# Mutating a minibinder against a MEKHLA domain protein

The target is a MEKHLA domain-containing protein from Cyanobacteriota.

Target sequence: MTGIISSTTAPWLRPDAQALTNGLLISYQRAFAQPLLVCDQSGSFHRTAAQELFASPIAVLAHDHSADPLLTYANGTALRIWGHSWQTMVGMPSRLTAEESEQRERASALQQAQQSAGFRGYGGIRINQEGRRFMIHNARIWPLWDDNNEVCGQAAAFSSWWWI

Starting binder sequence: MESYEIWALLFRFALAELSGNYKDAEKLAKEIKKEISKKLSEEQIKFVKEQIKDIGNKKIQKIMLSFFESLVKQ

Predicted complex (target, then binder):
Amino acid sequence: MTGIISSTTAPWLRPDAQALTNGLLISYQRAFAQPLLVCDQSGSFHRTAAQELFASPIAVLAHDHSADPLLTYANGTALRIWGHSWQTMVGMPSRLTAEESEQRERASALQQAQQSAGFRGYGGIRINQEGRRFMIHNARIWPLWDDNNEVCGQAAAFSSWWWI
Amino acid sequence: MESYEIWALLFRFALAELSGNYKDAEKLAKEIKKEISKKLSEEQIKFVKEQIKDIGNKKIQKIMLSFFESLVKQ
């Protein structure tokens, strides 16, 4: 068995993940009129931005715009909090980040947040892969825009959370 | 700790250094030293070095590599 996670393979640096990261960051700037990342690099620094976003202490998630949205991104902080690998978390129904009893409230809150250009102050209860509950606090939620200027998903970021 | 987590700590350390956030940098440096003191395999070291060299921002790359190499050579 390798170091199964080969040093030549970083899933958050695959071309599709880099493109998603770029769209996520542009959409964040559109929603909040401020950059998410500390490194404000003009030009085509897609790889460095993807590396910074993944390494950020801010937990960041995204999901698609399907009827039962699937997670499309989770940075290292989100993976650690939820206790998932990238392979498990990306592609998972995003509703499963919350316990079944919380999923209706989450869906309603996210639908309400989708109606704004950018939503601040979101909070809610989530559950990790071991069944441990935690509260997220003061999260930002923003729509993701594609090249046709249409909503293609939703992203969330938070740095305040605690175990319940 | 997974190899990518060590790389992420190094990245955050370099960013704190460049931003003048020296309190945060000191905390991160202590955490990195603690994790590396557990002896990394050759495979883990190779992974971290390769990912550092893949960074486009040369200032971040230099700080991460210099610090990491100083620790793994002990």
């Amino acid at each position: 068995m390798t170091g199964i996670i080969s040093s030549t393979t970083a899933p958050w640096l695959r071309p599709d993940a880099q493109a998603l990261t770029n769209g996520l960051l542009i959409s964040y700037q559109r929603a909040f009129a401020q950059p998410l990342l500390v490194c404000d690099q003009s030009g085509s620094f897609h790889r460095t931005a993807a590396q910074e976003l993944f390494a950020s202490p801010i937990a960041v998630l995204a999901h698609d715009h399907s009827a039962d949205p699937l997670l499309t991104y989770a940075n290292g902080t989100a993976l650690r909090i939820w206790g998932h690998s990238w392979q498990t978390m990306v592609g998972m129904p995003s509703r499963l980040t919350a316990e079944e009893s919380e999923q209706r409230e989450r869906a309603s809150a996210l639908q309400q947040a989708q109606q704004s250009a950018g939503f601040r102050g979101y909070g809610g209860i989530r559950i990790n892969q071991e069944g441990r509950r935690f509260m997220i606090h003061n999260a930002r939620i923003w729509p993701l825009w594609d090249d046709n200027n249409e909503v293609c998903g939703q992203a969330a970021a938070f740095s305040s959370w605690w175990w319940i | 700790m997974e190899s990518y987590e060590i790389w992420a700590l190094l990245f955050r350390f370099a960013l704190a250094e460049l931003s003048g956030n020296y309190k945060d940098a000191e905390k991160l440096a202590k955490e990195i030293k603690k994790e590396i003191s557990k002896k990394l395999s050759e495979e883990q070291i190779k992974f971290v070095k390769e990912q550092i060299k893949d960074i486009g921002n040369k200032k971040i790359q230099k700080i991460m590599l210099s610090f990491f190499e100083s620790l793994v050579k002990q």

Every structure and every effect on binding described here comes from a computational prediction of the interface, and none is measured.

## Candidate 1: R12→Q

Problem: Does R12→Q, in the binder's first helix, improve complementarity with the target?

Solution: Yes, predicted binding improves. The starting binder cannot be placed reliably on the target, whereas Q12 hydrogen-bonds to the backbone of target A55 and rests against target P57. A shorter, neutral amide probably suits this spot better than a long, charged arginine. This candidate becomes the current lead.

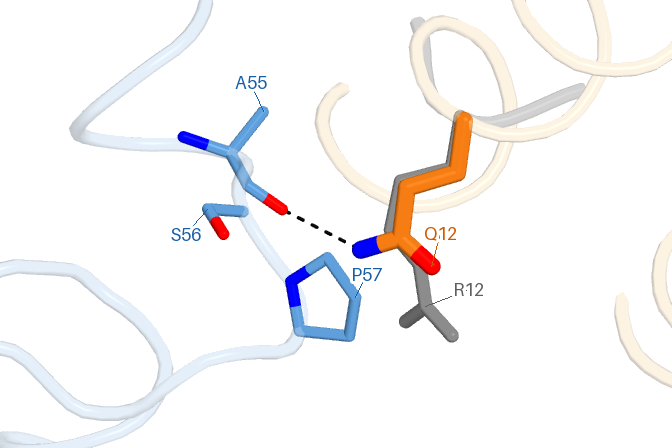
R12→Q beside target A55, S56 and P57, with the old side chain gray, the new one orange and target residues blue. Here and below, any dashes link polar atoms that lie close in one sampled model; the text goes by what most predictions agree on, which may be fewer bonds.

## Candidate 2: D54→N

Problem: Is D54→N, in the binder's third helix, a neutral change for binding?

Solution: No, it is predicted to be detrimental. D54 forms a salt bridge with target R47 and a hydrogen bond to target Q51, and with asparagine the binder's placement becomes uncertain. The two side chains are nearly the same shape, so the lost negative charge is the likely cause. D54 stays.

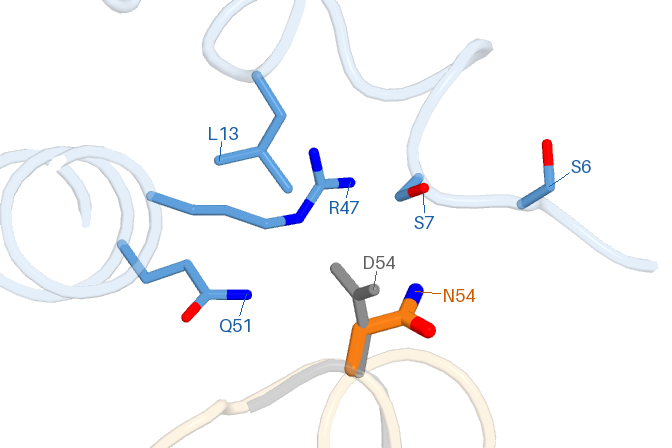
D54→N laid onto the earlier pose, near target S6, S7, L13, R47 and Q51.

## Candidate 3: Y4→K

Problem: Could you say whether Y4→K, in the binder's first helix, is a favourable change?

Solution: It is strongly unfavourable in the prediction. Y4 lies against target W12, F54 and G76, while the lysine variant finds no dependable binding position. A flexible, charged chain is presumably a poor substitute for a ring on this aromatic patch. The current lead keeps Y4.

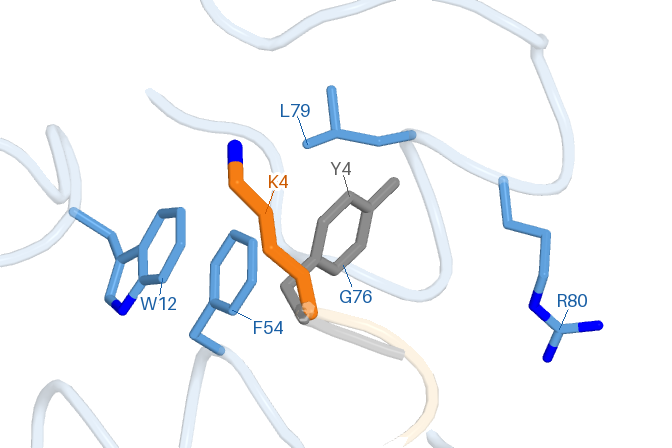
Y4→K laid onto the earlier pose, near target W12, F54, G76, L79 and R80.

## Candidate 4: L15→M

Problem: If the budget covers only variants that improve binding, does L15→M in the binder's first helix qualify?

Solution: It qualifies; computed binding goes up. L15 touches target C39 and E52. Methionine keeps only the C39 contact, and binder I60 loses its own contact with that cysteine, so the contacts do not explain the gain. The mutation is carried forward.

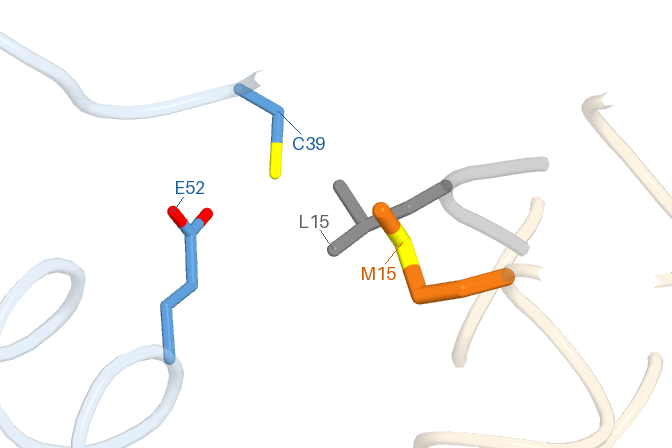
L15→M beside target C39 and E52.

## Candidate 5: Y4→W

Problem: Is a binder with Y4→W predicted to bind more strongly?

Solution: No, it appears comparable. Tryptophan keeps tyrosine's contacts with target W12 and F54 but not target L79, and binder F47 parts from target W12. Together with the lysine result, this suggests that an aromatic ring matters here and extra bulk adds little. Y4 remains.

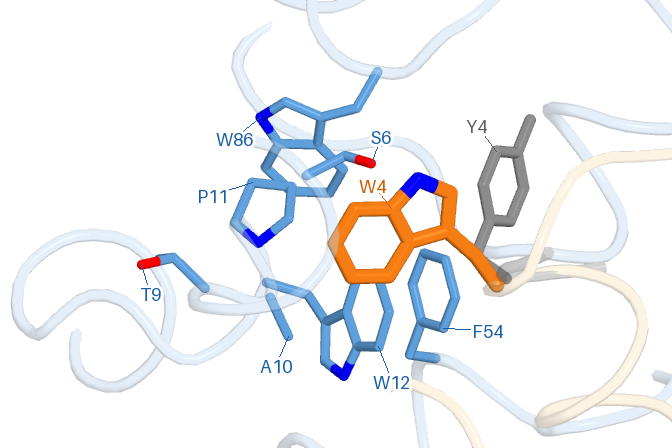
Y4→W among target residues including P11, W12, F54 and W86.

## Candidate 6: M1→Y

Problem: Does M1→Y, at the binder's N-terminus, improve the fit to the target?

Solution: No, modelled binding is essentially unchanged. M1 has no consistent partner in the current lead, and tyrosine only grazes target S85. Binder Y4 meanwhile trades contact with target L79 for target P11. The mutation is set aside.

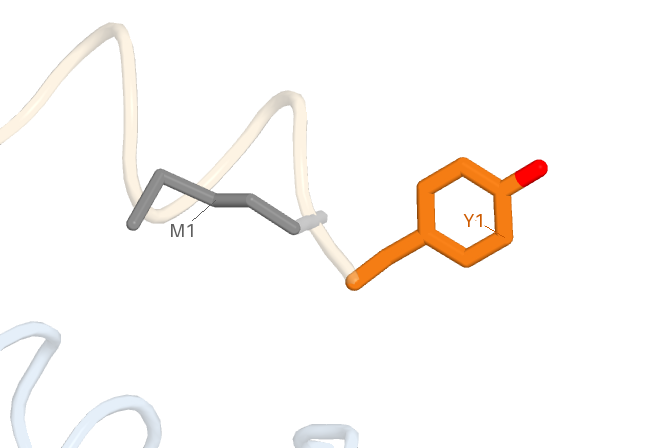
M1→Y with the old binder laid onto the new pose and no target residue close enough to draw.

## Candidate 7: F11→Y

Problem: Is F11→Y, in the binder's first helix, neutral as far as binding goes?

Solution: No, it is predicted to be beneficial. Both rings sit against target E52 and A55, so these contacts alone do not account for the difference. The added hydroxyl may make a better neighbour for the glutamate. Y11 joins the current lead.

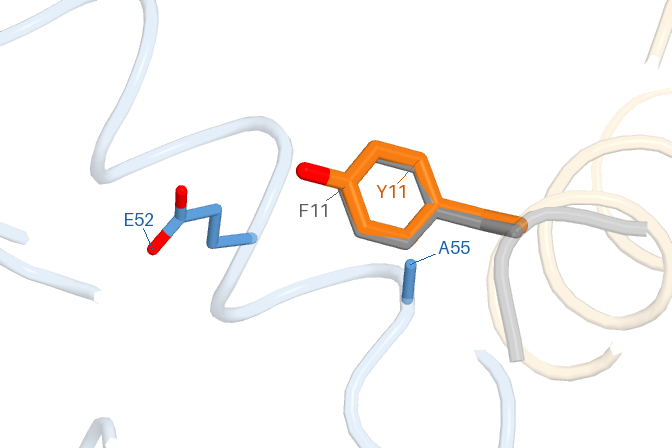
F11→Y beside target E52 and A55.

## Candidate 8: D54→S

Problem: Would you call the binder mutation D54→S favourable for binding?

Solution: No, it is computed to be very unfavourable. Serine hydrogen-bonds to both target R47 and Q51, but cannot reproduce aspartate's salt bridge to the arginine. With asparagine also faring worse, the charge seems to supply something that hydrogen bonds alone do not. D54 is retained.

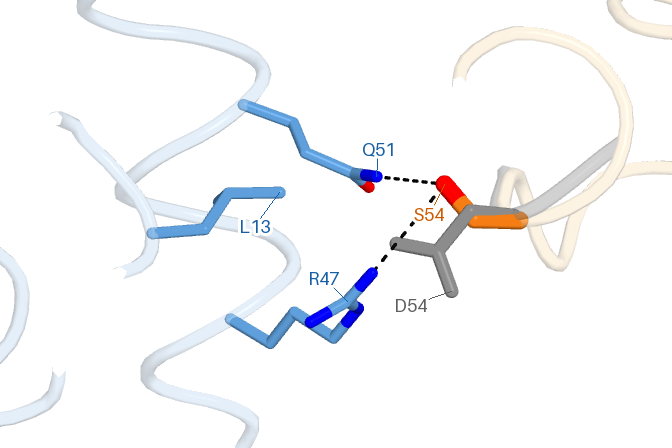
D54→S beside target L13, R47 and Q51.

## Candidate 9: E43→S

Problem: With room only for variants that improve binding, does E43→S in the binder's third helix earn a place?

Solution: It doesn't; predicted binding is flat. E43 hydrogen-bonds to target S7, whereas serine makes no lasting contact, and binder F47 also loses touch with target T8. These contacts apparently contribute little. The current lead is unchanged.

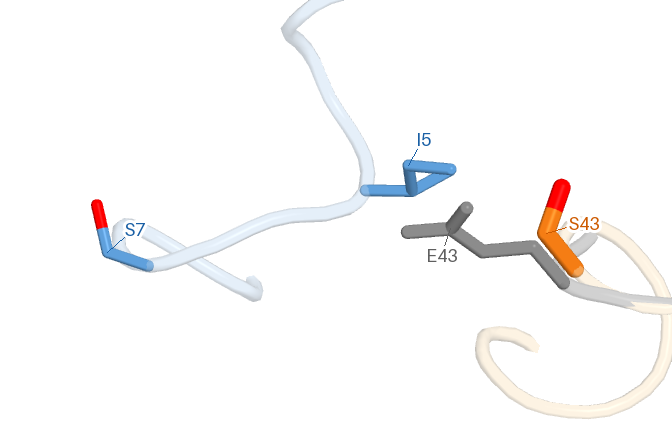
E43→S near target I5 and S7.

## Candidate 10: M15→K

Problem: Is a binder with M15→K expected to hold the target more tightly?

Solution: Yes, it is predicted to bind more strongly. M15 merely brushes target C39, while lysine forms a salt bridge with target E52. Elsewhere, binder N57 gains packing and a hydrogen bond with target D40, and binder W7 loses contact with target A55. Pairing with the glutamate probably uses this position better than either leucine or methionine can. K15 is adopted.

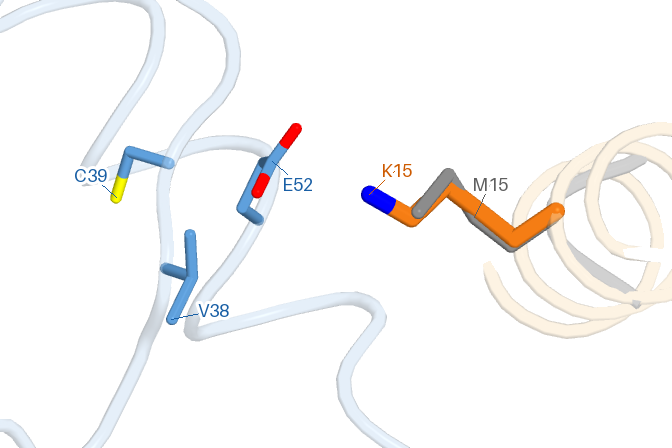
M15→K beside target V38, C39 and E52.

## Candidate 11: I55→V

Problem: Does I55→V, in the loop after the binder's third helix, improve complementarity?

Solution: No, computed binding worsens. Either side chain only skims target Q51. Binder K15 gains packing against target E52, but binder M1 leaves target R80, and binder Y4 loses its packing and hydrogen bond with target W86. The smaller residue may act indirectly, by shifting how the binder sits. I55 stays.

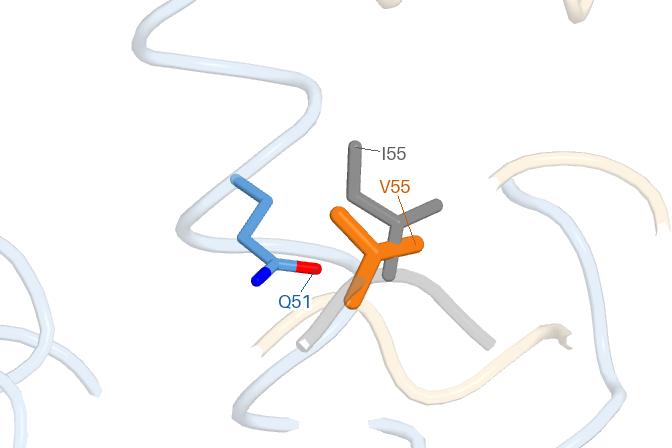
I55→V near target Q51.

## Candidate 12: Q12→E

Problem: Is the binder mutation Q12→E neutral for binding?

Solution: No, it is predicted to be highly detrimental. Q12 hydrogen-bonds to the backbone of target A55 and touches target P57, and with glutamate no reliable complex emerges. Glutamate has a similar shape but carries a charge and lacks the amide's hydrogen-bond donor. Since arginine also does poorly, the site seems to prefer an uncharged donor. Q12 is kept.

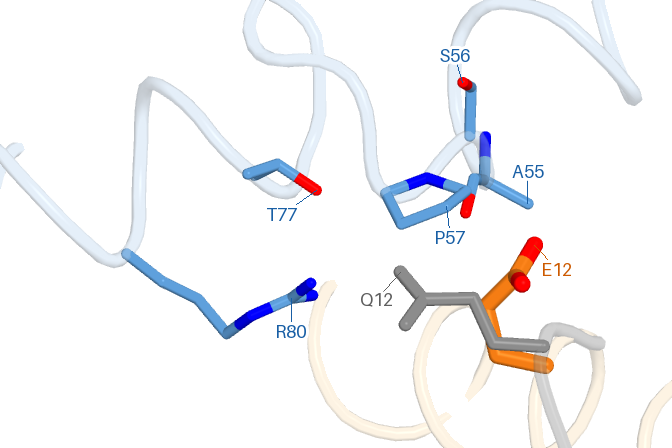
Q12→E near target A55, S56, P57, T77 and R80.

## Candidate 13: Q51→N

Problem: Could you say whether Q51→N, in the binder's third helix, favours binding?

Solution: Yes, the prediction is favourable. Binder Q51 makes only glancing contact with target A10, W12 and L13, whereas asparagine settles against target W12. Binder W7 also regains its contact with target A55. The shorter side chain may let the surfaces meet more snugly. N51 enters the current lead.

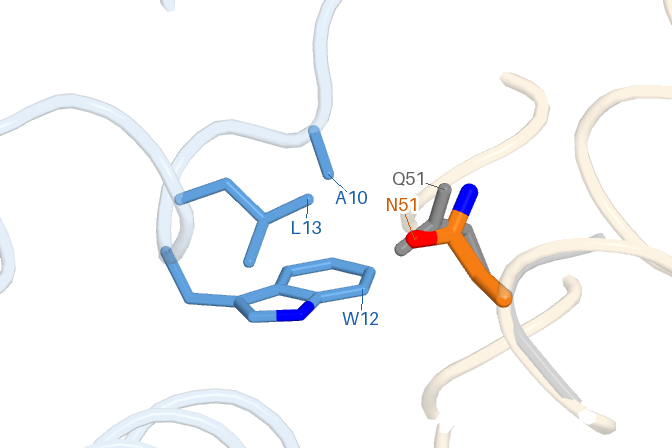
Q51→N beside target A10, W12 and L13.

## Candidate 14: Y11→F

Problem: If only stronger binders are worth the expense, does the binder mutation Y11→F qualify?

Solution: It doesn't; modelled binding goes down. In the current lead, Y11 hydrogen-bonds to target E52 as well as lying against target E52 and A55. Phenylalanine preserves the packing but loses the bond, which supports the hydroxyl as the source of tyrosine's advantage. Y11 remains.

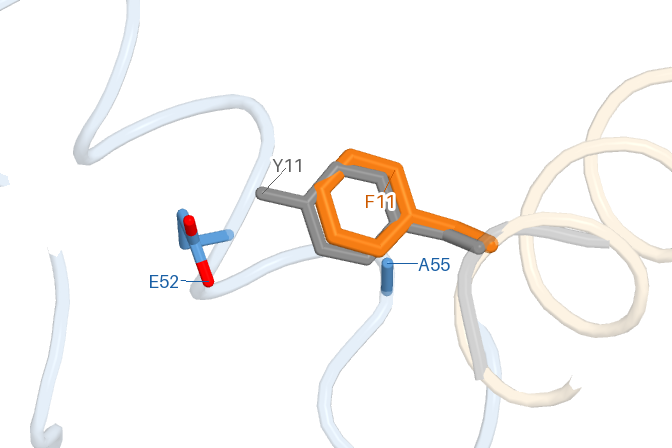
Y11→F beside target E52 and A55.

## Candidate 15: K30→E

Problem: Is K30→E, in the binder's second helix, predicted to strengthen binding?

Solution: No, the two designs appear comparable. Neither lysine nor glutamate has a steady partner on the target, which probably explains why even a charge reversal makes little difference. The current lead keeps K30.

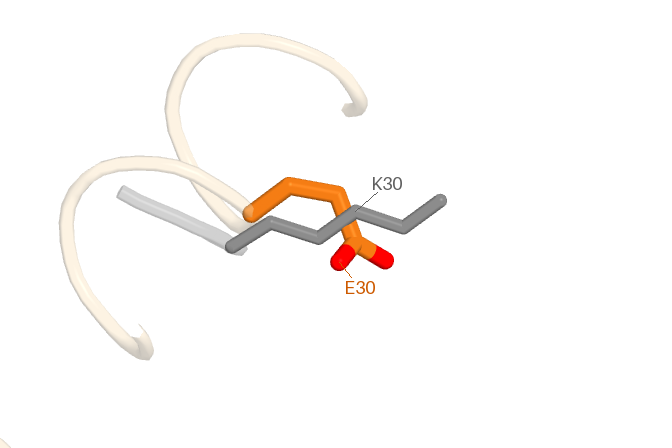
K30→E, with no target residue close enough to draw.

## Candidate 16: E5→D

Problem: Does E5→D, in the binder's first helix, make the surfaces match better?

Solution: No, predicted binding stays about level. Both acidic side chains rest against target R80, so length seems unimportant here. Binder Y4 gains a hydrogen bond to target Q87, while losing one to the backbone of target W86 and its contact with target L79. The mutation is not taken up.

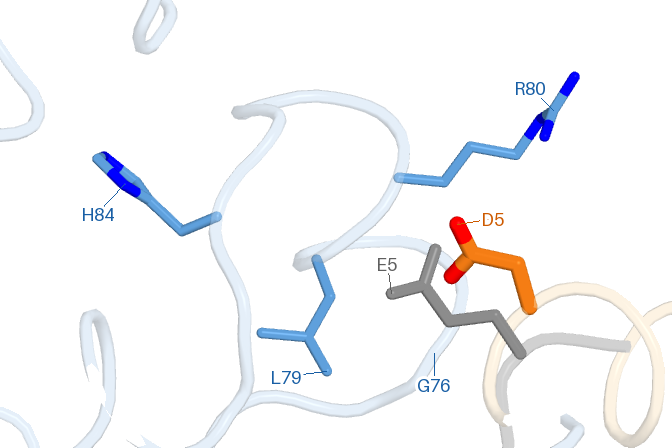
E5→D near target G76, L79, R80 and H84.

## Candidate 17: F47→N

Problem: Is F47→N, in the binder's third helix, a neutral change?

Solution: No, it is computed to be detrimental. The F47 ring spans target T8, T9 and A10, while asparagine reaches only T9. Binder D54 also loses its packing against target R47. A broad nonpolar side chain probably covers this stretch better than a small polar one. F47 stays.

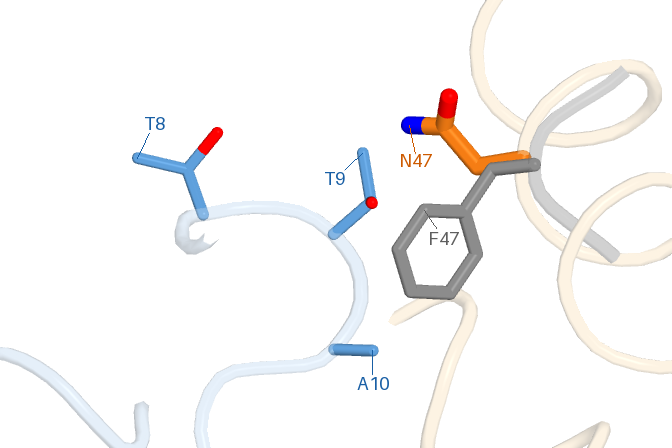
F47→N beside target T8, T9 and A10.

## The final design

The best design overall is candidate 13, which carries F11→Y/R12→Q/L15→K/Q51→N relative to the start. Its predicted binding is far better than the starting binder's, and its interface is modelled with confidence.

Final sequence: MESYEIWALLYQFAKAELSGNYKDAEKLAKEIKKEISKKLSEEQIKFVKENIKDIGNKKIQKIMLSFFESLVKQ

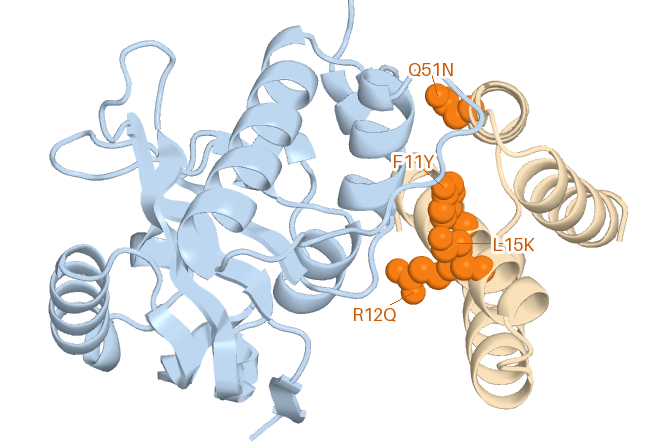
The whole final complex, with the target pale blue, the binder pale orange and the side chains that differ from the start as orange spheres.

## What this target wants from a binder

The predictions favour an interface carried by the binder's first and third helices. On the first, position 4 calls for an aromatic ring against target W12 and F54, with binder W7 and A8 packing alongside. Tyrosine at 11 and lysine at 15 engage target E52 through a hydrogen bond and a salt bridge, respectively. At 12, neutral glutamine is preferred, hydrogen-bonding to target T77 and the backbone of target A55.

On the third helix, the predictions favour phenylalanine at 47 across target T8 to A10, a compact asparagine at 51 against target W12, and a negatively charged aspartate at 54 paired with target R47. In the following loop, isoleucine is preferred to valine at 55, and binder N57 reaches target D40.

They argue against lysine at binder position 4, arginine or glutamate at 12, removing the hydroxyl at 11, a small polar residue at 47, and losing the charge at 54. The mutations tried at binder positions 1, 5, 30 and 43 make little predicted difference.